Mutating a minibinder against a Leptospira DUF86 protein

The target was a DUF86 domain-containing protein from Leptospira kirschneri.

Target sequence: MKSDLDYIKHIYGEILFLKEEFNKTNKDLFLINNVLKRAFVRSIEIIGEASNKLSDSFKKKYPDPE

Starting binder sequence: SEEEEEEEILELIEEVLGYVSVAFRRFRRRRDARTDDIMLRLMEILFELDEVLEYYLEKEEEGDDDEEEEEAISEALAAILAALRAMQAQ

Backbone model:
């Protein structure tokens, strides 16, 4: 069962989305674009949730927040 | 050997992603000029990670066991991890 691989694919797709949106602009315009900054924050939250679902054996450094 | 190297790569990926999550939570609560700097640095690191993940996923789908490619993936992930640790030490 390759559930870790499925989570990695999801994370890759989310970062790719950020990369494509950033390529439509530049650093200076990104810094003043609150909509794009909110999209970045949302994507990082999605990445964090997916990473928490990777194998439990690798979570020793990052225990559950609760 | 090959199975051991694959397990090391998965462990590195998980460790990198864990540091990304921690880095983001620590910096999300800031609302000053350094927050923009941190977001840009984190984004640069994520873009590098994306290239490594793409390469890794292509290797996994093809079942290619090129040892030099596996070493390159591990070295790239280790460099990304070092950058994340340095960012969090600030």
């Amino acid at each position: 069962m390759k559930s870790d691989l499925d989570y990695i694919k999801h994370i890759y797709g989310e970062i790719l989305f950020l990369k494509e949106e950033f390529n439509k602009t530049n650093k200076d315009l990104f810094l003043i674009n609150n909509v794009l900054k909110r999209a970045f924050v949302r994507s990082i939250e999605i990445i964090g949730e997916a990473s928490n679902k990777l194998s439990d054996s690798f979570k020793k450094k990052y225990p559950d927040p609760e | 050997s090959e199975e051991e190297e694959e397990e090391e790569i998965l462990e590195l990926i998980e460790e990198v992603l864990g540091y990304v999550s921690v880095a983001f939570r620590r910096f999300r609560r800031r609302r000053d000029a350094r927050t923009d700097d941190i977001m840009l640095r984190l984004m640069e690191i994520l873009f590098e990670l994306d290239e490594v993940l793409e390469y890794y996923l292509e290797k996994e789908e093809e079942g290619d066991d090129d040892e030099e490619e596996e070493e390159a993936i591990s070295e790239a992930l280790a460099a990304i991890l070092a950058a994340l640790r340095a960012m969090q030490a600030q």

Every structure and effect on binding described here was computed rather than measured, and is at best a plausible estimate.

Carrying E7R+E14L+F27Y+M39F in the first step, the modelled complex appeared more stable than the starting one. Binder R7 reached target F58 and Y62 and formed a salt bridge with D64, where E7 had held no steady contact. Binder L14 added target S55 to L54 and F58, while binder Y27 only grazed the surface. Binder F39 kept target F30 but traded K37 and F40 for I44. Leucine plausibly suited its nonpolar neighbours better than glutamate, though no mutation could be credited alone. This design became the incumbent, the base for further mutations.

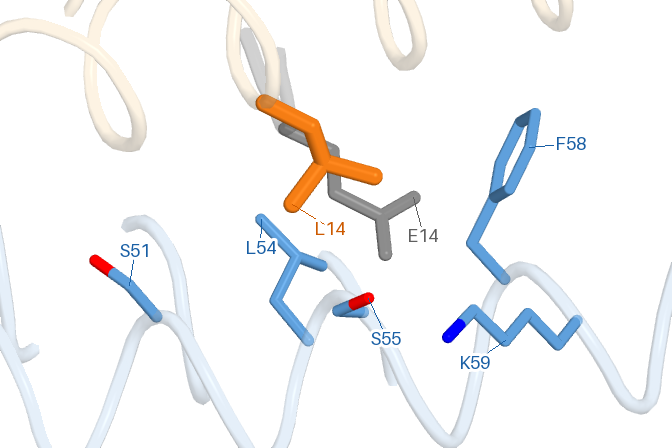
E14L beside target S51, L54, S55, F58 and K59, with the old side chain gray, the new one orange and target residues blue. Here and below, any dashes link polar atoms that lie close in one sampled model; the description keeps to bonds found in a majority of the models.

Introducing R7S+F39Y+L49A was predicted to lower binding sharply, and the incumbent stayed. Binder R7 had lain against target F58 and Y62, binder F39 against target F30 and I44, and binder L49 against target I15. The variant could not be placed reliably, so there were no new contacts to explain the loss.

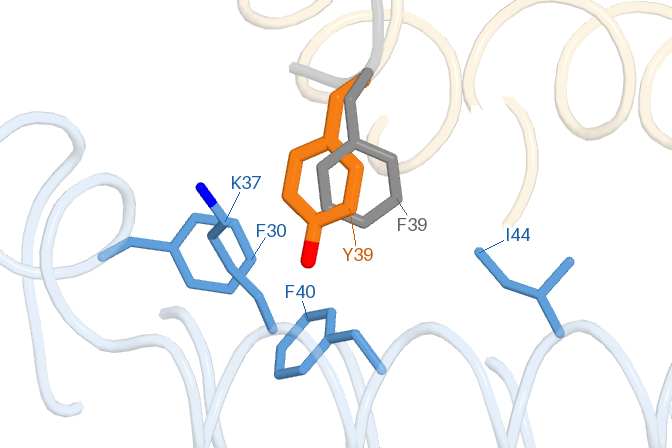
F39Y, overlaid on the incumbent's pose, with target F30, K37, F40 and I44.

D36E rendered the binder about as potent as the incumbent in predicted binding, and was not kept. Like aspartate, glutamate rested on target L31 and paired with K37, suggesting that this salt bridge tolerated either length of acidic side chain.

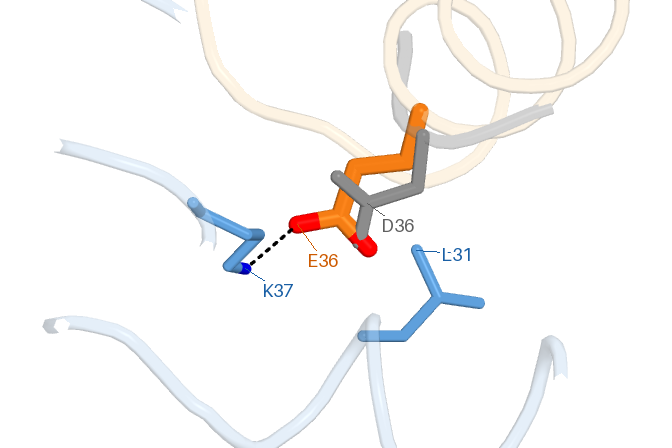
D36E with target L31 and K37.

Edited by L17V+L46V+E51Q+E60D, the binder was expected to bind far less strongly, and the set was dropped. Binder L17 had covered target I11 and S51, binder L46 had covered target I15 and I44, and binder E51 had paired with target K19. Shorter side chains and a lost charge may have loosened these contacts, but no dependable arrangement emerged to confirm it.

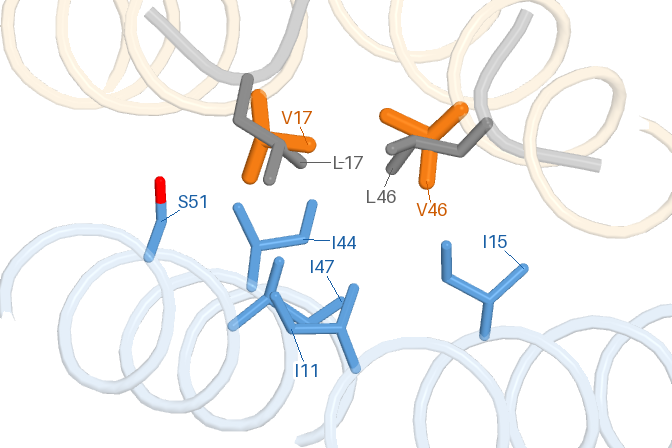
L17V and L46V with target I11, I15, I44, I47 and S51.

When R28N+L46E+D50F+E51S was applied, predicted binding weakened greatly and the binder's placement became uncertain. The mutations removed the partners of target E45 and K19 in salt bridges, and put a charge where binder L46 had met nonpolar target I15 and I44. Either change could have been costly, as could the bulk of binder F50. The incumbent stood.

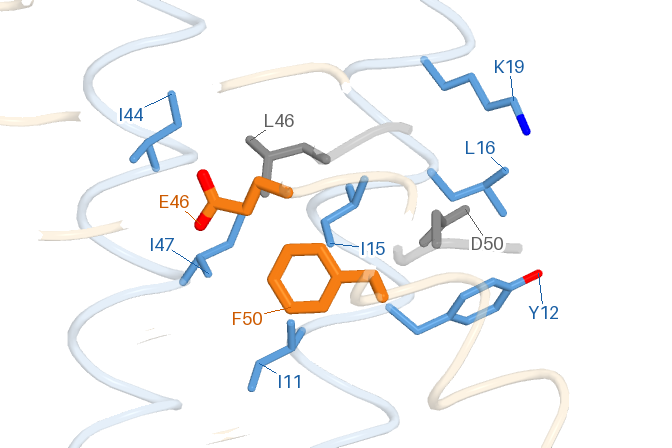
D50F and L46E, overlaid on the incumbent's pose, with target Y12, I15, L16 and I44.

With D36E+E54P+L57K, the computed complex appeared far less stable than the incumbent, which was retained. No trustworthy structure resulted. Binder E54 had hydrogen-bonded to target Y12, and binder L57 had leaned on target I8, K9 and Y12. Since D36E alone was neutral, suspicion fell on proline, which tends to disrupt helices, and on a new lysine near target K9.

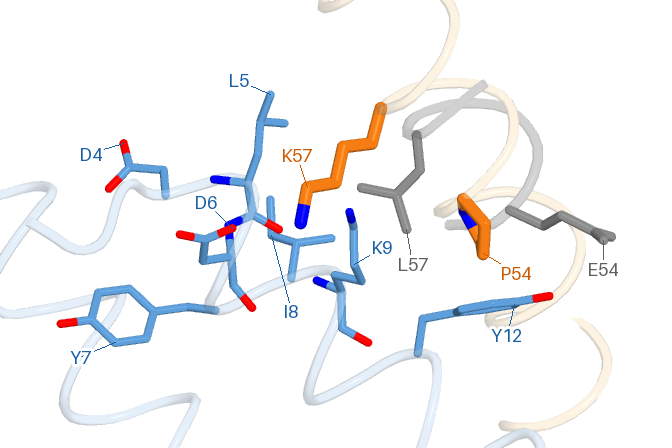
L57K and E54P, overlaid on the incumbent's pose, with target L5, I8, K9 and Y12.

Introducing E11D+Y56I+E61L lowered predicted binding greatly, so the step was discarded. Binder D11 still touched target F58, but binder I56 merely brushed target I8, where tyrosine had covered L5 and I8. Binder L61 gave up the salt bridge to target K9, and binder E54 lost its hydrogen bond to target Y12. This end of the binder's second helix seemed to have loosened.

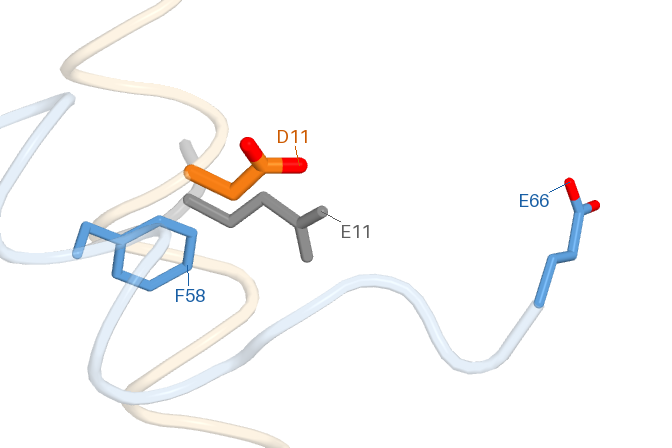
E11D with target F58 and E66.

L14V+Y27L+Y56I was predicted to render the binder much less potent than the incumbent, and was set aside. Binder V14 kept target L54 and S55 but lost F58, binder L27 found no lasting partner, and binder I56 again lost target L5. Y56I had now featured in two large losses, which implicated it without isolating it.

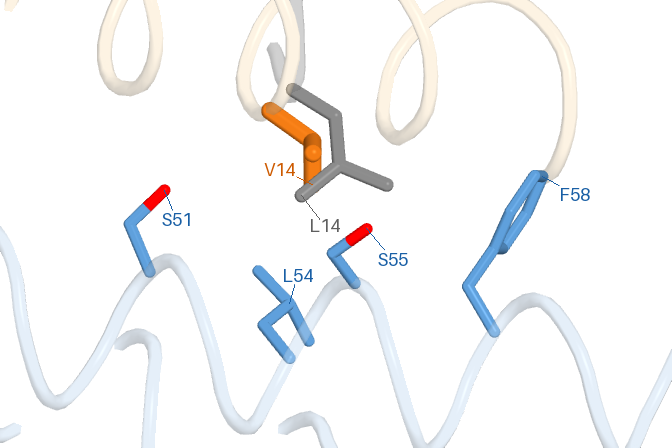
L14V with target S51, L54, S55 and F58.

Once edited by R7I+L40S+E54I, the binder was expected to bind much less strongly, and the incumbent remained. The isoleucines kept their predecessors' packing partners but could form neither the salt bridge to target D64 nor the hydrogen bond to target Y12. Binder S40 only skimmed target K27 and L31, whereas leucine had nestled among F22, K27, F30 and L31. Both polar and nonpolar losses may have contributed.

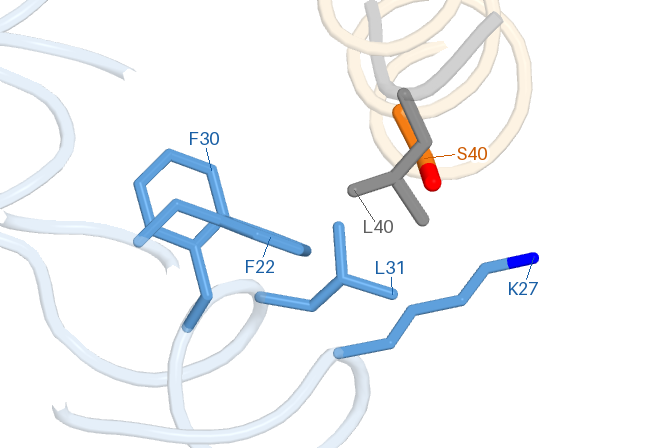
L40S with target F22, K27, F30 and L31.

When F24E+F47H+E54D+E60D was applied, modelled contact with the target weakened severely, leaving no credible placement, and the set was rejected. Binder F24 had sat on target V41, I44 and E45, and binder F47 on target L18, K19 and F22. Polar replacements probably suited these largely nonpolar patches poorly, and target E45 may have repelled the new glutamate.

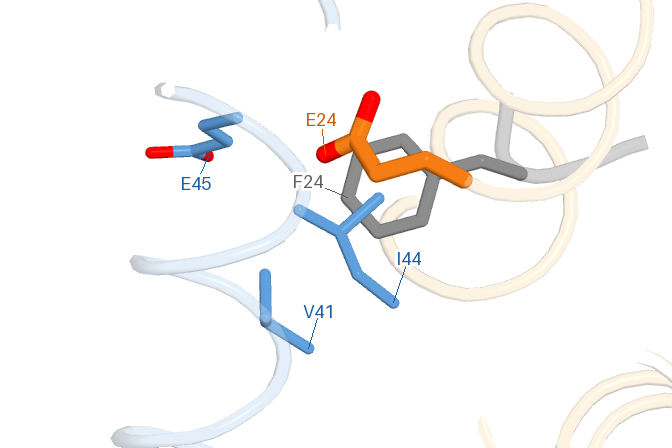
F24E with target V41, I44 and E45.

Carrying L10A+E11R+D36E+M43T, the predicted complex looked far less stable, and the incumbent held. Binder L10 and E11 had both touched target F58, and binder M43 had reached target F22, F30 and F40. Alanine and threonine offer less surface to such aromatic rings, a possible cause, though the variant's geometry was too uncertain to check.

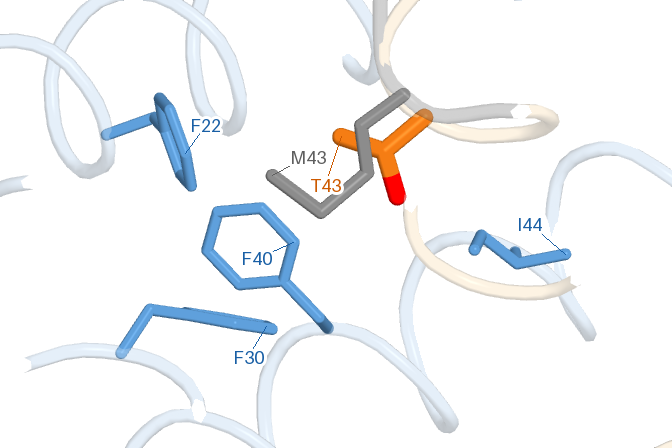
M43T with target F22, F30, F40 and I44.

Introducing L40V left predicted binding roughly intact, and the incumbent was unchanged. Valine kept target K27 and L31 but no longer reached F22 or F30. A new salt bridge between binder D37 and target K27 may have offset the lost packing.

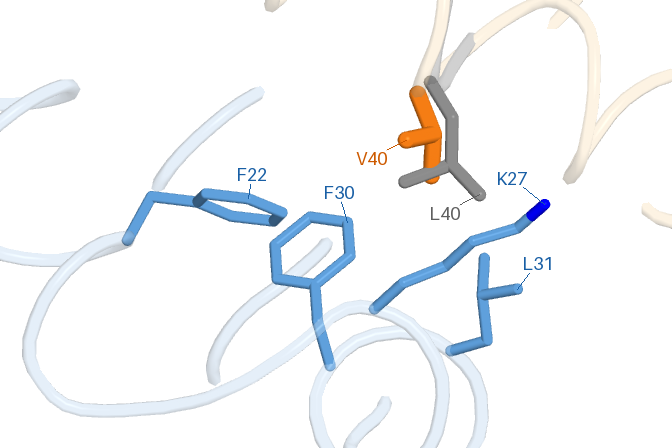
L40V with target F22, K27, F30 and L31.

L17H made the binder far less potent in the prediction, and was not adopted. Leucine had rested on target I11 and S51, whereas histidine left I11 and lay against G48, S51 and N52. Because this mutation came alone, it pointed to a need for nonpolar cover on target I11. A new salt bridge from binder E6 to target K61 evidently did not compensate.

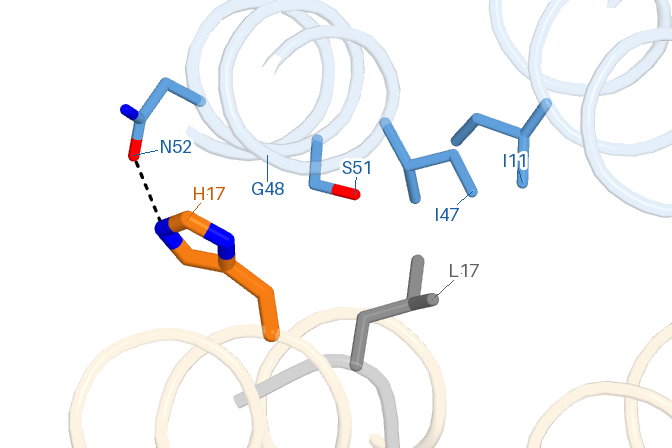
L17H with target I11, I47, G48, S51 and N52.

Edited by L46Q, the binder was expected to bind far less strongly than the incumbent, which stayed. Glutamine kept target I15 but lost I44, and the whole binder shifted. Binder D50 came off target I15, and binder E54 lost its hydrogen bond to target Y12. A polar amide was probably a poor fit between the target's isoleucines.

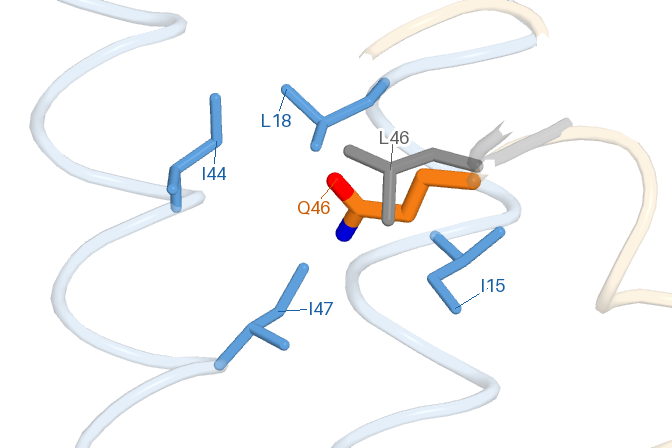
L46Q with target I15, L18, I44 and I47.

When F24L was applied, predicted binding strengthened, and the variant became the incumbent. Leucine touched the same target residues as phenylalanine, V41, I44 and E45, so its own contacts did not explain the gain. Binder Y27 and F39, however, settled onto target V41, and binder D50 hydrogen-bonded to the backbone of target L16. The smaller nonpolar side chain may have let its neighbours sit closer.

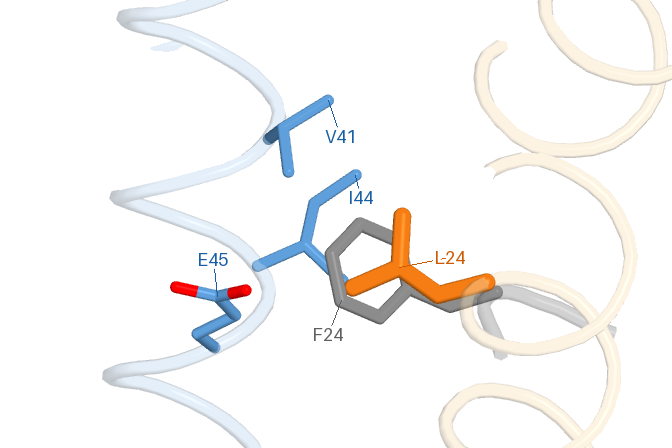
F24L with target V41, I44 and E45.

Carrying S21K+D37E+M43I, the modelled complex appeared more stable than the new incumbent, and replaced it. Where serine had grazed target G48, binder K21 lay against it and hydrogen-bonded to target N52. Binder I43 kept target F40 and exchanged L18 for F30, while binder E37 just brushed target L31. Binder E44 gained a salt bridge to target K27, although binder D50 lost its hydrogen bond to the target backbone. Each mutation's share remained unknown.

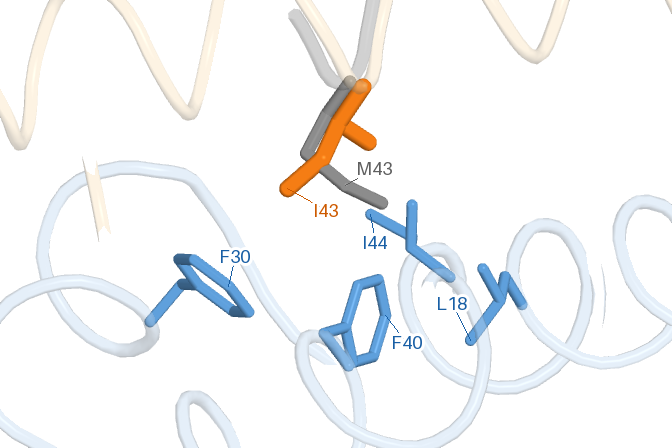
M43I with target L18, F30, F40 and I44.

Introducing E2V was predicted to leave binding about the same, and it was not carried forward. Neither side chain made lasting contact from this spot at the start of the binder's first helix, which was consistent with the neutral result.

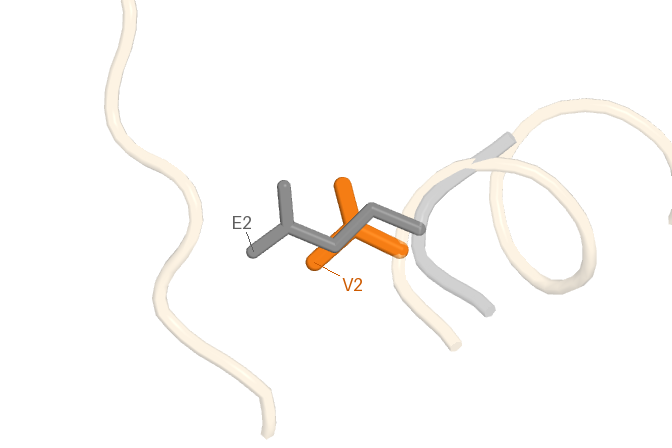
E2V, with no target residue near enough to draw.

L14V+L17F+R28Y rendered the binder less potent than the incumbent in predicted binding, and was dropped. Binder V14 kept the same partners, and binder F17 added target I47 to I11 and S51. Binder Y28 replaced the salt bridge to target E45 with a hydrogen bond, and binder L49 came away from target I15. The lost charge pair or the bulkier ring may have outweighed the added contact.

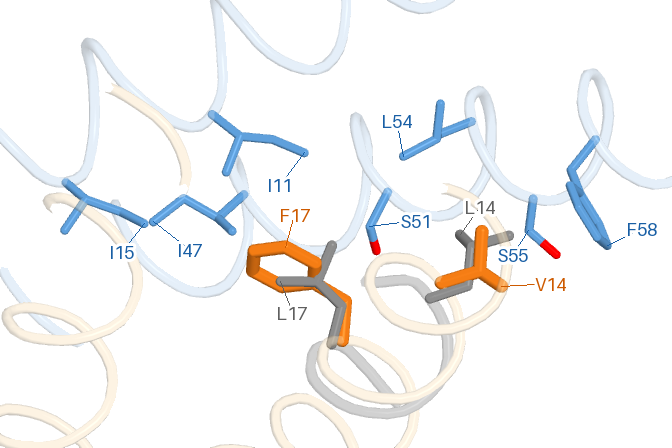
L14V and L17F with target I11, I47, S51, L54, S55 and F58.

The best design overall carried E7R+E14L+S21K+F24L+F27Y+D37E+M39F+M43I. It was predicted to bind far better than the starting binder, with a confidently modelled interface.

Final binder sequence: SEEEEEREILELILEVLGYVKVALRRYRRRRDARTDEIFLRLIEILFELDEVLEYYLEKEEEGDDDEEEEEAISEALAAILAALRAMQAQ

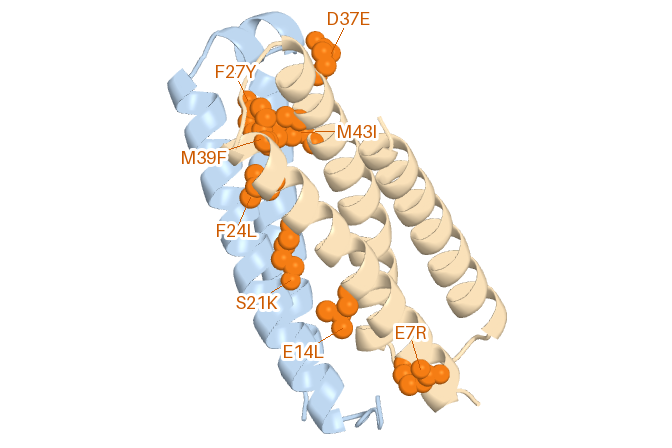
The final complex, with the target pale blue, the binder pale orange and side chains that differ from the start as orange spheres.

The predictions favored a nonpolar core spread over two binder helices. The clearest evidence supported leucine at binder position 17 against target I11, at position 46 against target I15 and I44, and at position 24 against target V41 and I44. Grouped mutations also supported binder L14 by target L54 and F58, binder F39, I43 and F47 over target F22, F30 and F40, and binder Y56 on target L5 and I8.

Around that core, the favored design placed complementary polar groups: binder K21 by target N52, binder R28 by target E45, and binder D36, E44, E51 and E61 by target K37, K27, K19 and K9, respectively. Binder E54 hydrogen-bonded to target Y12, and binder R7 lay on target F58 and Y62. The conservative binder mutations D36E and L40V were tolerated. The predictions disfavored polar side chains at binder positions 17 and 46 most clearly, and also combinations that trimmed several packing residues, removed salt bridges or put proline within a helix.